# Side-chain swaps in a minibinder against dTDP-4-dehydrorhamnose 3,5-epimerase

The surface covered by the binder was a patch of loops and short helical segments on dTDP-4-dehydrorhamnose 3,5-epimerase from a Flavobacteriales bacterium. The binder, 65 residues long, lay across it with two helices.

Target sequence: MRVEKTDFRDLLVLRPDVYPDDRGYFLETFNAETFRSATGLELDFVQDNESGSAKNVIRGMHFQVPPCGQSKLVRVSNGRVLDVVIDLRTNEPTFGQHFKIELDARLKDMLFIPEGFAHGFAALEDNTVFNYKCTNFFSKTHERALRFDDPAFEIDWGITHPVVSDKDQNAQLFAEFNSPF

Starting binder sequence: GMTKEQRKEVKKLLVEIMEAMLKIRRILRKHASKGVAARFTKTLNEFHKLKIEIVDEIDAEDAAD

Modelled complex:
């Protein structure tokens, strides 16, 4: 597993070892020893989630607040996404800025997202299957969202007519948000 | 301390200031020197932290009322 640092502290692009043969391929999508050795992080992932999305669906920007904050390890098992995170950590020089990366199931790249980021993605293909591990359980009372299309973030989703839930459409603007991170 | 009306007005104005600073930052990131844009971003981030402190004081006064 190779680890690429970003300009955002502890936001990491992970490139797993993939082993092809005549029948297809094998990879470990998660191995706790390999993850710890490659990243130096001591984390316990306790919940795994999967979602399926049609093309042009946008989900986000989601996070959970302390004490239920989540780090996430995200990947795509079918299709492609534009994956976007916003740094909400008030003491970081990257506070309020976004990072984006295309995750393609064929390339197997993953993104590690530390606690303190809002997360969203746009499905770039029909039947996109998005998978992620969380370091904390889902908590309805601690979940929060920020508007995916807030001009403050300057996110170019590349989608003219996104399909977005009512909840995500009604999320707060960054100017209204007081970060707990 | 502040009156209830003053506390509401300060919260409203803090949001309006934040909106204006975010608009300025977008323009500066496209058109200003990297040094000026970076300095403005740093100032905006410090204002956000002060905004949190001010809101925390207001919320404490509201809870005491």
């Amino acid at each position: 597993m190779r680890v690429e640092k970003t300009d955002f502290r502890d936001l990491l692009v992970l490139r797993p070892d993939v082993y092809p043969d005549d029948r297809g391929y094998f990879l470990e999508t998660f191995n706790a020893e390999t993850f710890r050795s490659a990243t130096g992080l001591e984390l316990d992932f306790v919940q795994d989630n999967e979602s399926g999305s049609a093309k042009n669906v946008i989900r986000g920007m989601h996070f959970q607040v302390p004490p239920c904050g989540q780090s996430k390890l995200v990947r795509v098992s079918n299709g492609r996404v534009l994956d976007v995170v916003i740094d909400l950590r008030t003491n970081e020089p990257t506070f309020g800025q976004h990072f984006k990366i295309e995750l393609d199931a064929r390339l197997k790249d993953m993104l590690f997202i530390p606690e303190g980021f809002a997360h969203g993605f746009a499905a770039l293909e029909d039947n996109t299957v998005f998978n992620y591990k969380c370091t904390n359980f889902f908590s309805k009372t601690h979940e929060r969202a920020l508007r995916f299309d807030d001009p403050a973030f300057e996110i170019d989703w590349g989608i003219t007519h996104p399909v977005v839930s009512d909840k995500d459409q009604n999320a707060q603007l960054f100017a209204e948000f007081n970060s707990p991170f | 301390g502040m009156t209830k009306e003053q506390r509401k007005e300060v919260k409203k104005l803090l949001v309006e200031i934040m909106e204006a600073m975010l608009k300025i930052r977008r323009i500066l990131r496209k058109h200003a020197s990297k040094g000026v844009a970076a300095r403005f971003t740093k100032t905006l981030n410090e204002f956000h932290k002060l905004k949190i402190e001010i809101v925390d004081e207001i919320d404490a006064e509201d809870a005491a009322d």

Binder helix 1 faced target residues P151, A152, E154 and F174 to E176. Helix 2 reached the target loop bearing T90, N91 and F95, as well as the stretch from A175 to N178. All structures and all changes in binding described here were computed, and none was checked by experiment. Each trial was made on the running best and compared with it, and swaps were carried forward only where stated.

## Helix 2 along the target loops

Trial 1 swapped N to H at position 45 and came out behind the starting design in the prediction. The asparagine had rested against target F95, whereas the histidine variant could not be placed reliably. The larger ring may have fitted this loop poorly, but there were no dependable contacts to show why.

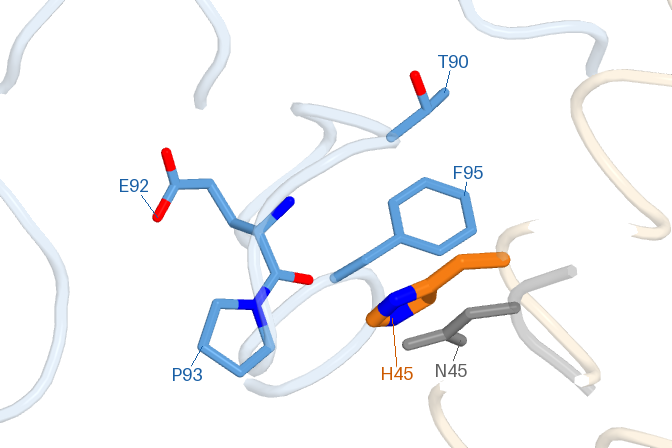
N to H at position 45, with the old side chain in gray, the new one in orange and target T90, E92, P93 and F95 in blue. Here and below, any dashes link polar atoms that lie close in one sampled model; only those that persist from model to model count as bonds in the text.

In trial 2, I to Y at position 52 fell behind in the prediction. The isoleucine had lain against target N178, and with tyrosine the binder's position became uncertain. One possible reason is a lack of room for a long aromatic side chain.

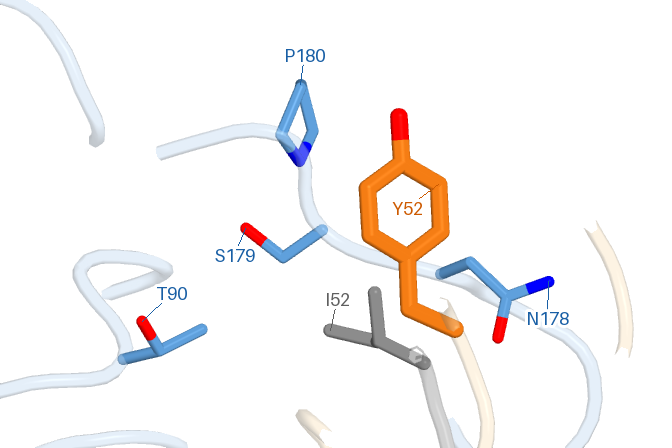
I to Y at position 52, with target T90, N178, S179 and P180.

Trial 3, V to T at position 55, came out ahead in the prediction and became the running best. Valine had only grazed target N178, while threonine formed a hydrogen bond with it. The two side chains have nearly the same shape, so the gain probably came from offering a hydroxyl to the target's amide without adding bulk.

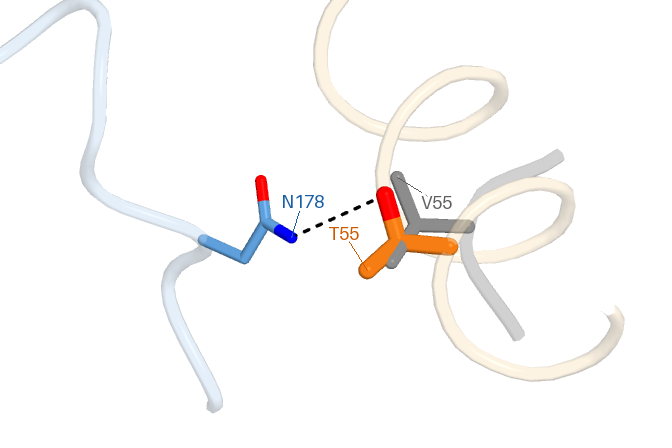
V to T at position 55, with target N178.

## Around target A175 and the T90 loop

Swapping V to N at position 15 put trial 4 behind in the prediction. Valine had packed against target A175 and E176, and asparagine kept only the E176 contact. A polar amide was presumably a poorer partner for the alanine's methyl group.

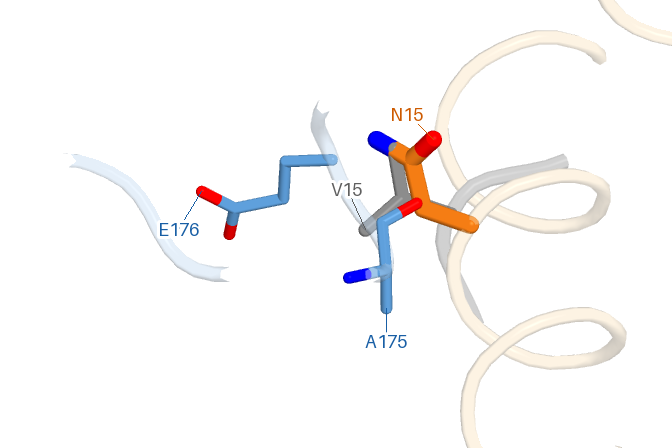
V to N at position 15, with target A175 and E176.

Trial 5 changed K to D at position 49 and trailed the running best in the prediction. Lysine had lain along target T90 and N91 and hydrogen-bonded to N91, but aspartate scarcely reached either. Its shortness seems a likely cause, although the charge was reversed too.

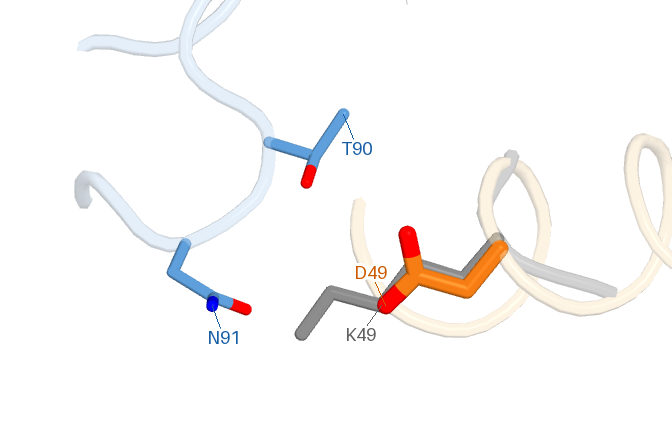
K to D at position 49, with target T90 and N91.

With E to A at position 19, trial 6 came out ahead in the prediction, and the swap was kept alongside T55. Glutamate had packed against target A175, which alanine only brushed, so the contacts did not explain the gain. Alanine favors helices, and it may also have spared the cost of holding a charge against a nonpolar spot.

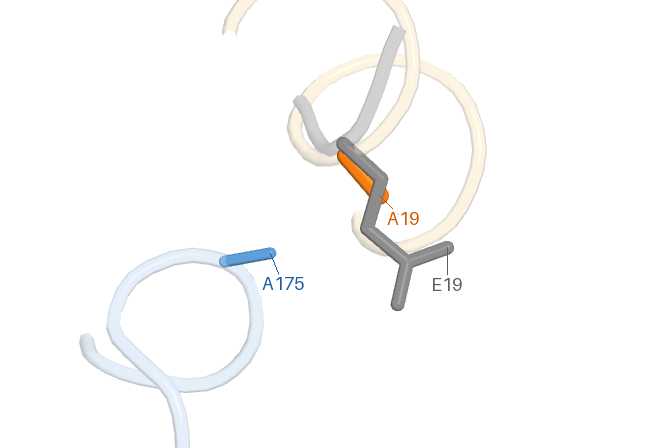
E to A at position 19, with target A175.

## Around target F95, E154 and the A175 to N178 stretch

Trial 7 combined N to D at position 45 with K to E at position 51 and came out far behind in the prediction. Binder N45 had touched target F95, while K51 had hydrogen-bonded to target N178 and to the backbone of A175 and F177. The variant had no reliable placement. Glutamate cannot donate hydrogen bonds to backbone carbonyls as lysine does, which makes it a plausible cause, but neither swap was tested alone.

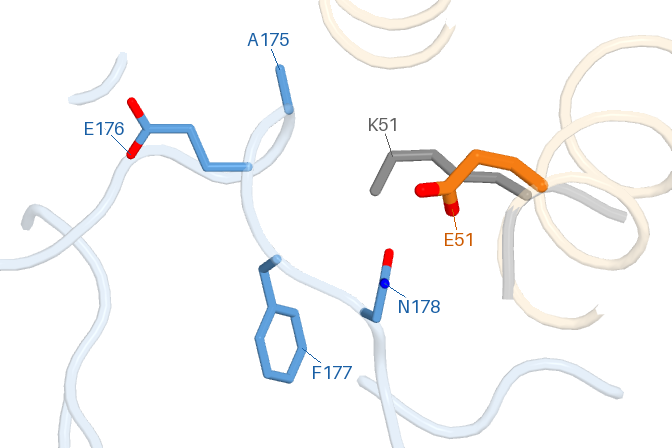
K to E at position 51, with the variant laid onto the earlier design's pose beside target A175, E176, F177 and N178.

In trial 8, R to W at position 26 finished behind in the prediction. Arginine had packed against target P151 and E154, whereas tryptophan left P151 and added a hydrogen bond to E154. Elsewhere, binder R25 moved its hydrogen bond from the backbone of target A152 to that of F95, binder L44 met F95, and binder N45 bonded to the backbone of target E92. Binder K49 stopped packing against target N91. The new contacts may not have made up for the lost packing and the loss of a positive charge near E154.

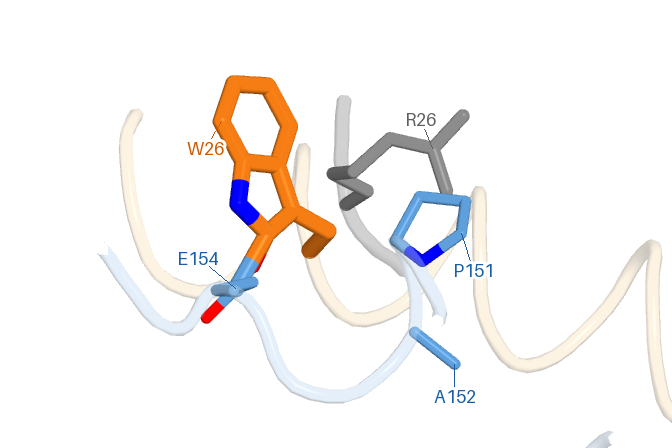
R to W at position 26, with target P151, A152 and E154.

Trial 9 paired A to R at position 19 with N to P at position 45, and the prediction put it far behind. Where alanine had skimmed target A175, arginine formed a salt bridge with target E176. Proline kept the contact with target F95, and binder H48 gained one with target S179. These contacts did not account for the drop. Proline may have strained helix 2, though a large residue at position 19 could also have contributed.

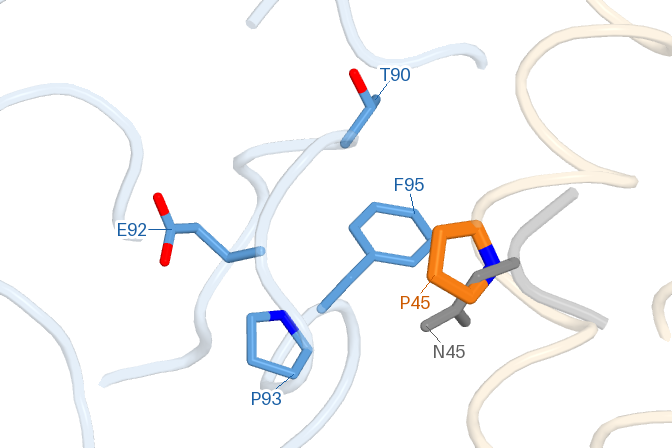
N to P at position 45, with target T90, E92, P93 and F95.

## The T90 loop and the face of helix 1

K to N at position 49 left trial 10 behind in the prediction. Asparagine hydrogen-bonded to target T90 but gave up lysine's bond to N91 and its packing against both residues. Since this neutral side chain fell short as aspartate had, reach or positive charge appeared to matter here.

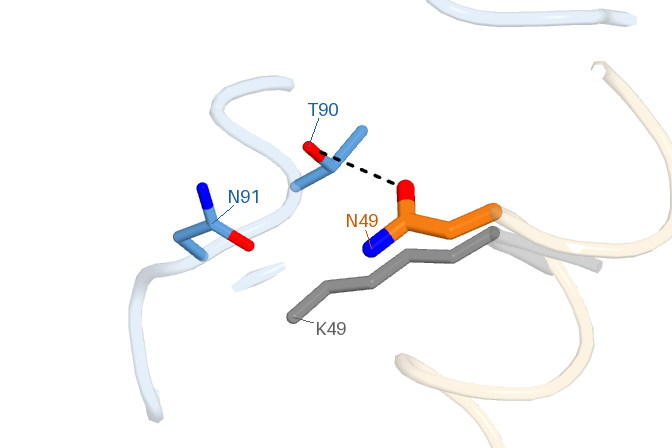
K to N at position 49, with target T90 and N91.

Trial 11 swapped R to Q at position 29 and K to R at position 49, and came out far behind in the prediction. Binder R29 had formed a salt bridge with target E154, whereas glutamine made only a faint contact with target Q97, and binder K30 took up a bridge to E154. The new R49 still packed against target T90 and bonded to N91, adding a bond to the T90 backbone but no longer packing against N91. Losing the R29 bridge may have been costly, but the effects of the swaps could not be separated.

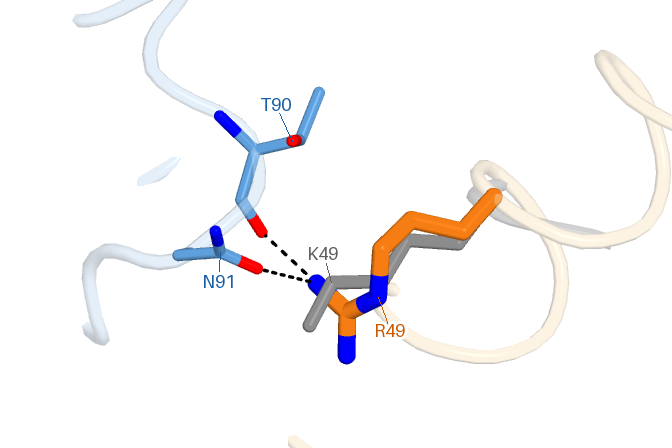
K to R at position 49, with target T90 and N91.

Trial 12, A to W at position 19, also landed far behind in the prediction. Tryptophan replaced alanine's glancing contact with packing against target L173 and A175, while binder K49 lost its packing against target N91. The bulky ring may have disturbed how the binder sat. Together with the glutamate and arginine variants, this suggested that a small residue suited position 19.

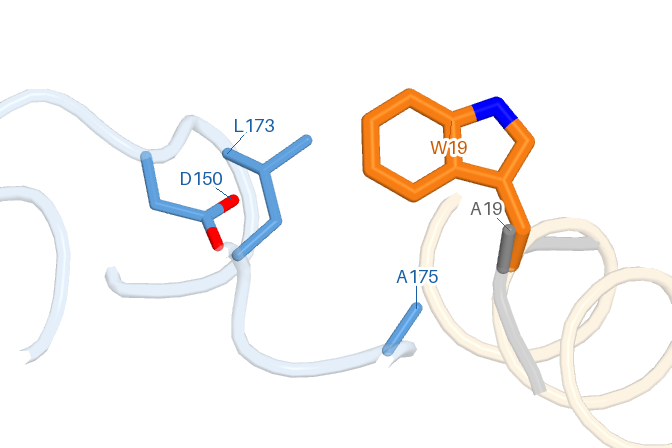
A to W at position 19, with target D150, L173 and A175.

## Target F95, F174 and N178

Trial 13 joined N to I at position 45 with I to V at position 52 and came out ahead in the prediction, so both swaps entered the running best. Isoleucine lay against target F95 as asparagine had, and valine kept the contact with target N178 while releasing S179. Binder H48 now packed against S179 and hydrogen-bonded to the backbone of target F177. Binder R25 shifted its backbone bond from target A152 to F95, and binder K49 lost its packing against target N91. The smaller valine may have let the target loop settle closer to H48.

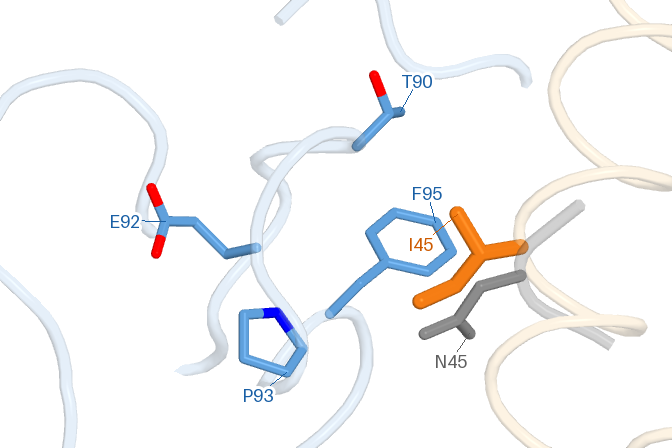
N to I at position 45, with target T90, E92, P93 and F95.

In trial 14, I to N at position 45 came out about level in the prediction, and the running best retained I45. Either side chain rested against target F95, and binder R25 returned from the F95 backbone to that of target A152. Because this variant kept V52 while restoring N45, it pointed to the swap at position 52 as the main source of the preceding gain.

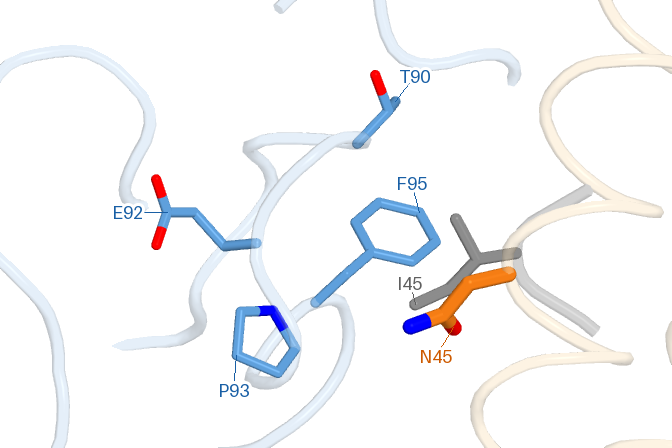
I to N at position 45, with target T90, E92, P93 and F95.

Trial 15 swapped L to I at position 22 and I to W at position 45, and it fell behind in the prediction. Position 22 kept target A152 and A175 but exchanged F174 for P151. Tryptophan extended from target F95 onto G96 and F174 and bonded to the F95 backbone, while binder R25 moved from that backbone to A152's. Binder M18 also reached F174, and binder R26 formed a salt bridge with target E154. However, binder V15 lost target A175, and binder H48 lost its bond to target F177. Those losses may have outweighed the additions, though neither swap could be singled out.

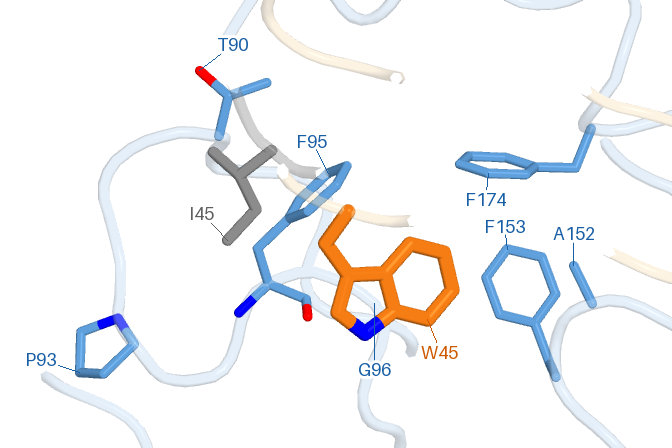
I to W at position 45, with target residues including F95, G96, A152 and F174.

## The interface as a whole

The best design was that of trial 13, which came out far ahead of the start in the prediction and had a confidently modelled interface. It carried E to A at position 19, N to I at position 45, I to V at position 52 and V to T at position 55.

Final binder sequence: GMTKEQRKEVKKLLVEIMAAMLKIRRILRKHASKGVAARFTKTLIEFHKLKVEITDEIDAEDAAD

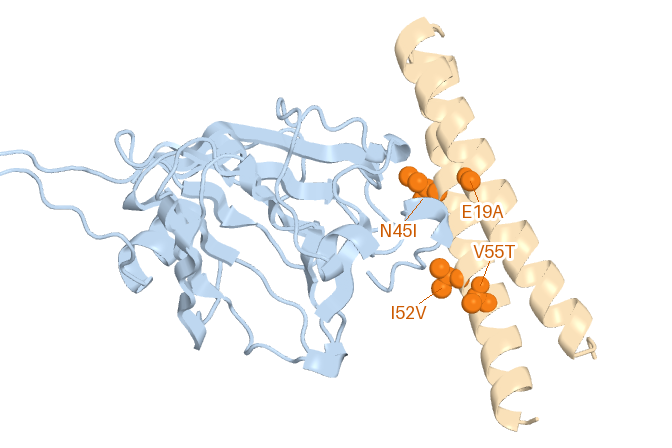
The final complex, with the target in pale blue, the binder in pale orange and the side chains that differ from the start as orange spheres.

On helix 1, the predictions favored nonpolar V15, M18 and L22 around target A175, with a small alanine at position 19. Basic R26, R29 and K30 flanked target E154, and R25 bonded to the target backbone. Of these positions, only 15, 19 and 26 were tested individually.

On helix 2, they favored a long lysine at position 49 for target T90 and N91, and a compact valine at 52 and a hydroxyl at 55 for target N178. Binder H48 and K51 supplied hydrogen bonds to the nearby target backbone, and either isoleucine or asparagine served at position 45 against target F95. The predictions disfavored aromatic swaps at positions 19, 26 and 52, histidine at 45, asparagine at 15 and short side chains at 49. Less certainly, because these came in pairs with other swaps, they also argued against proline at 45 and against removing the positive charge at 29 or 51.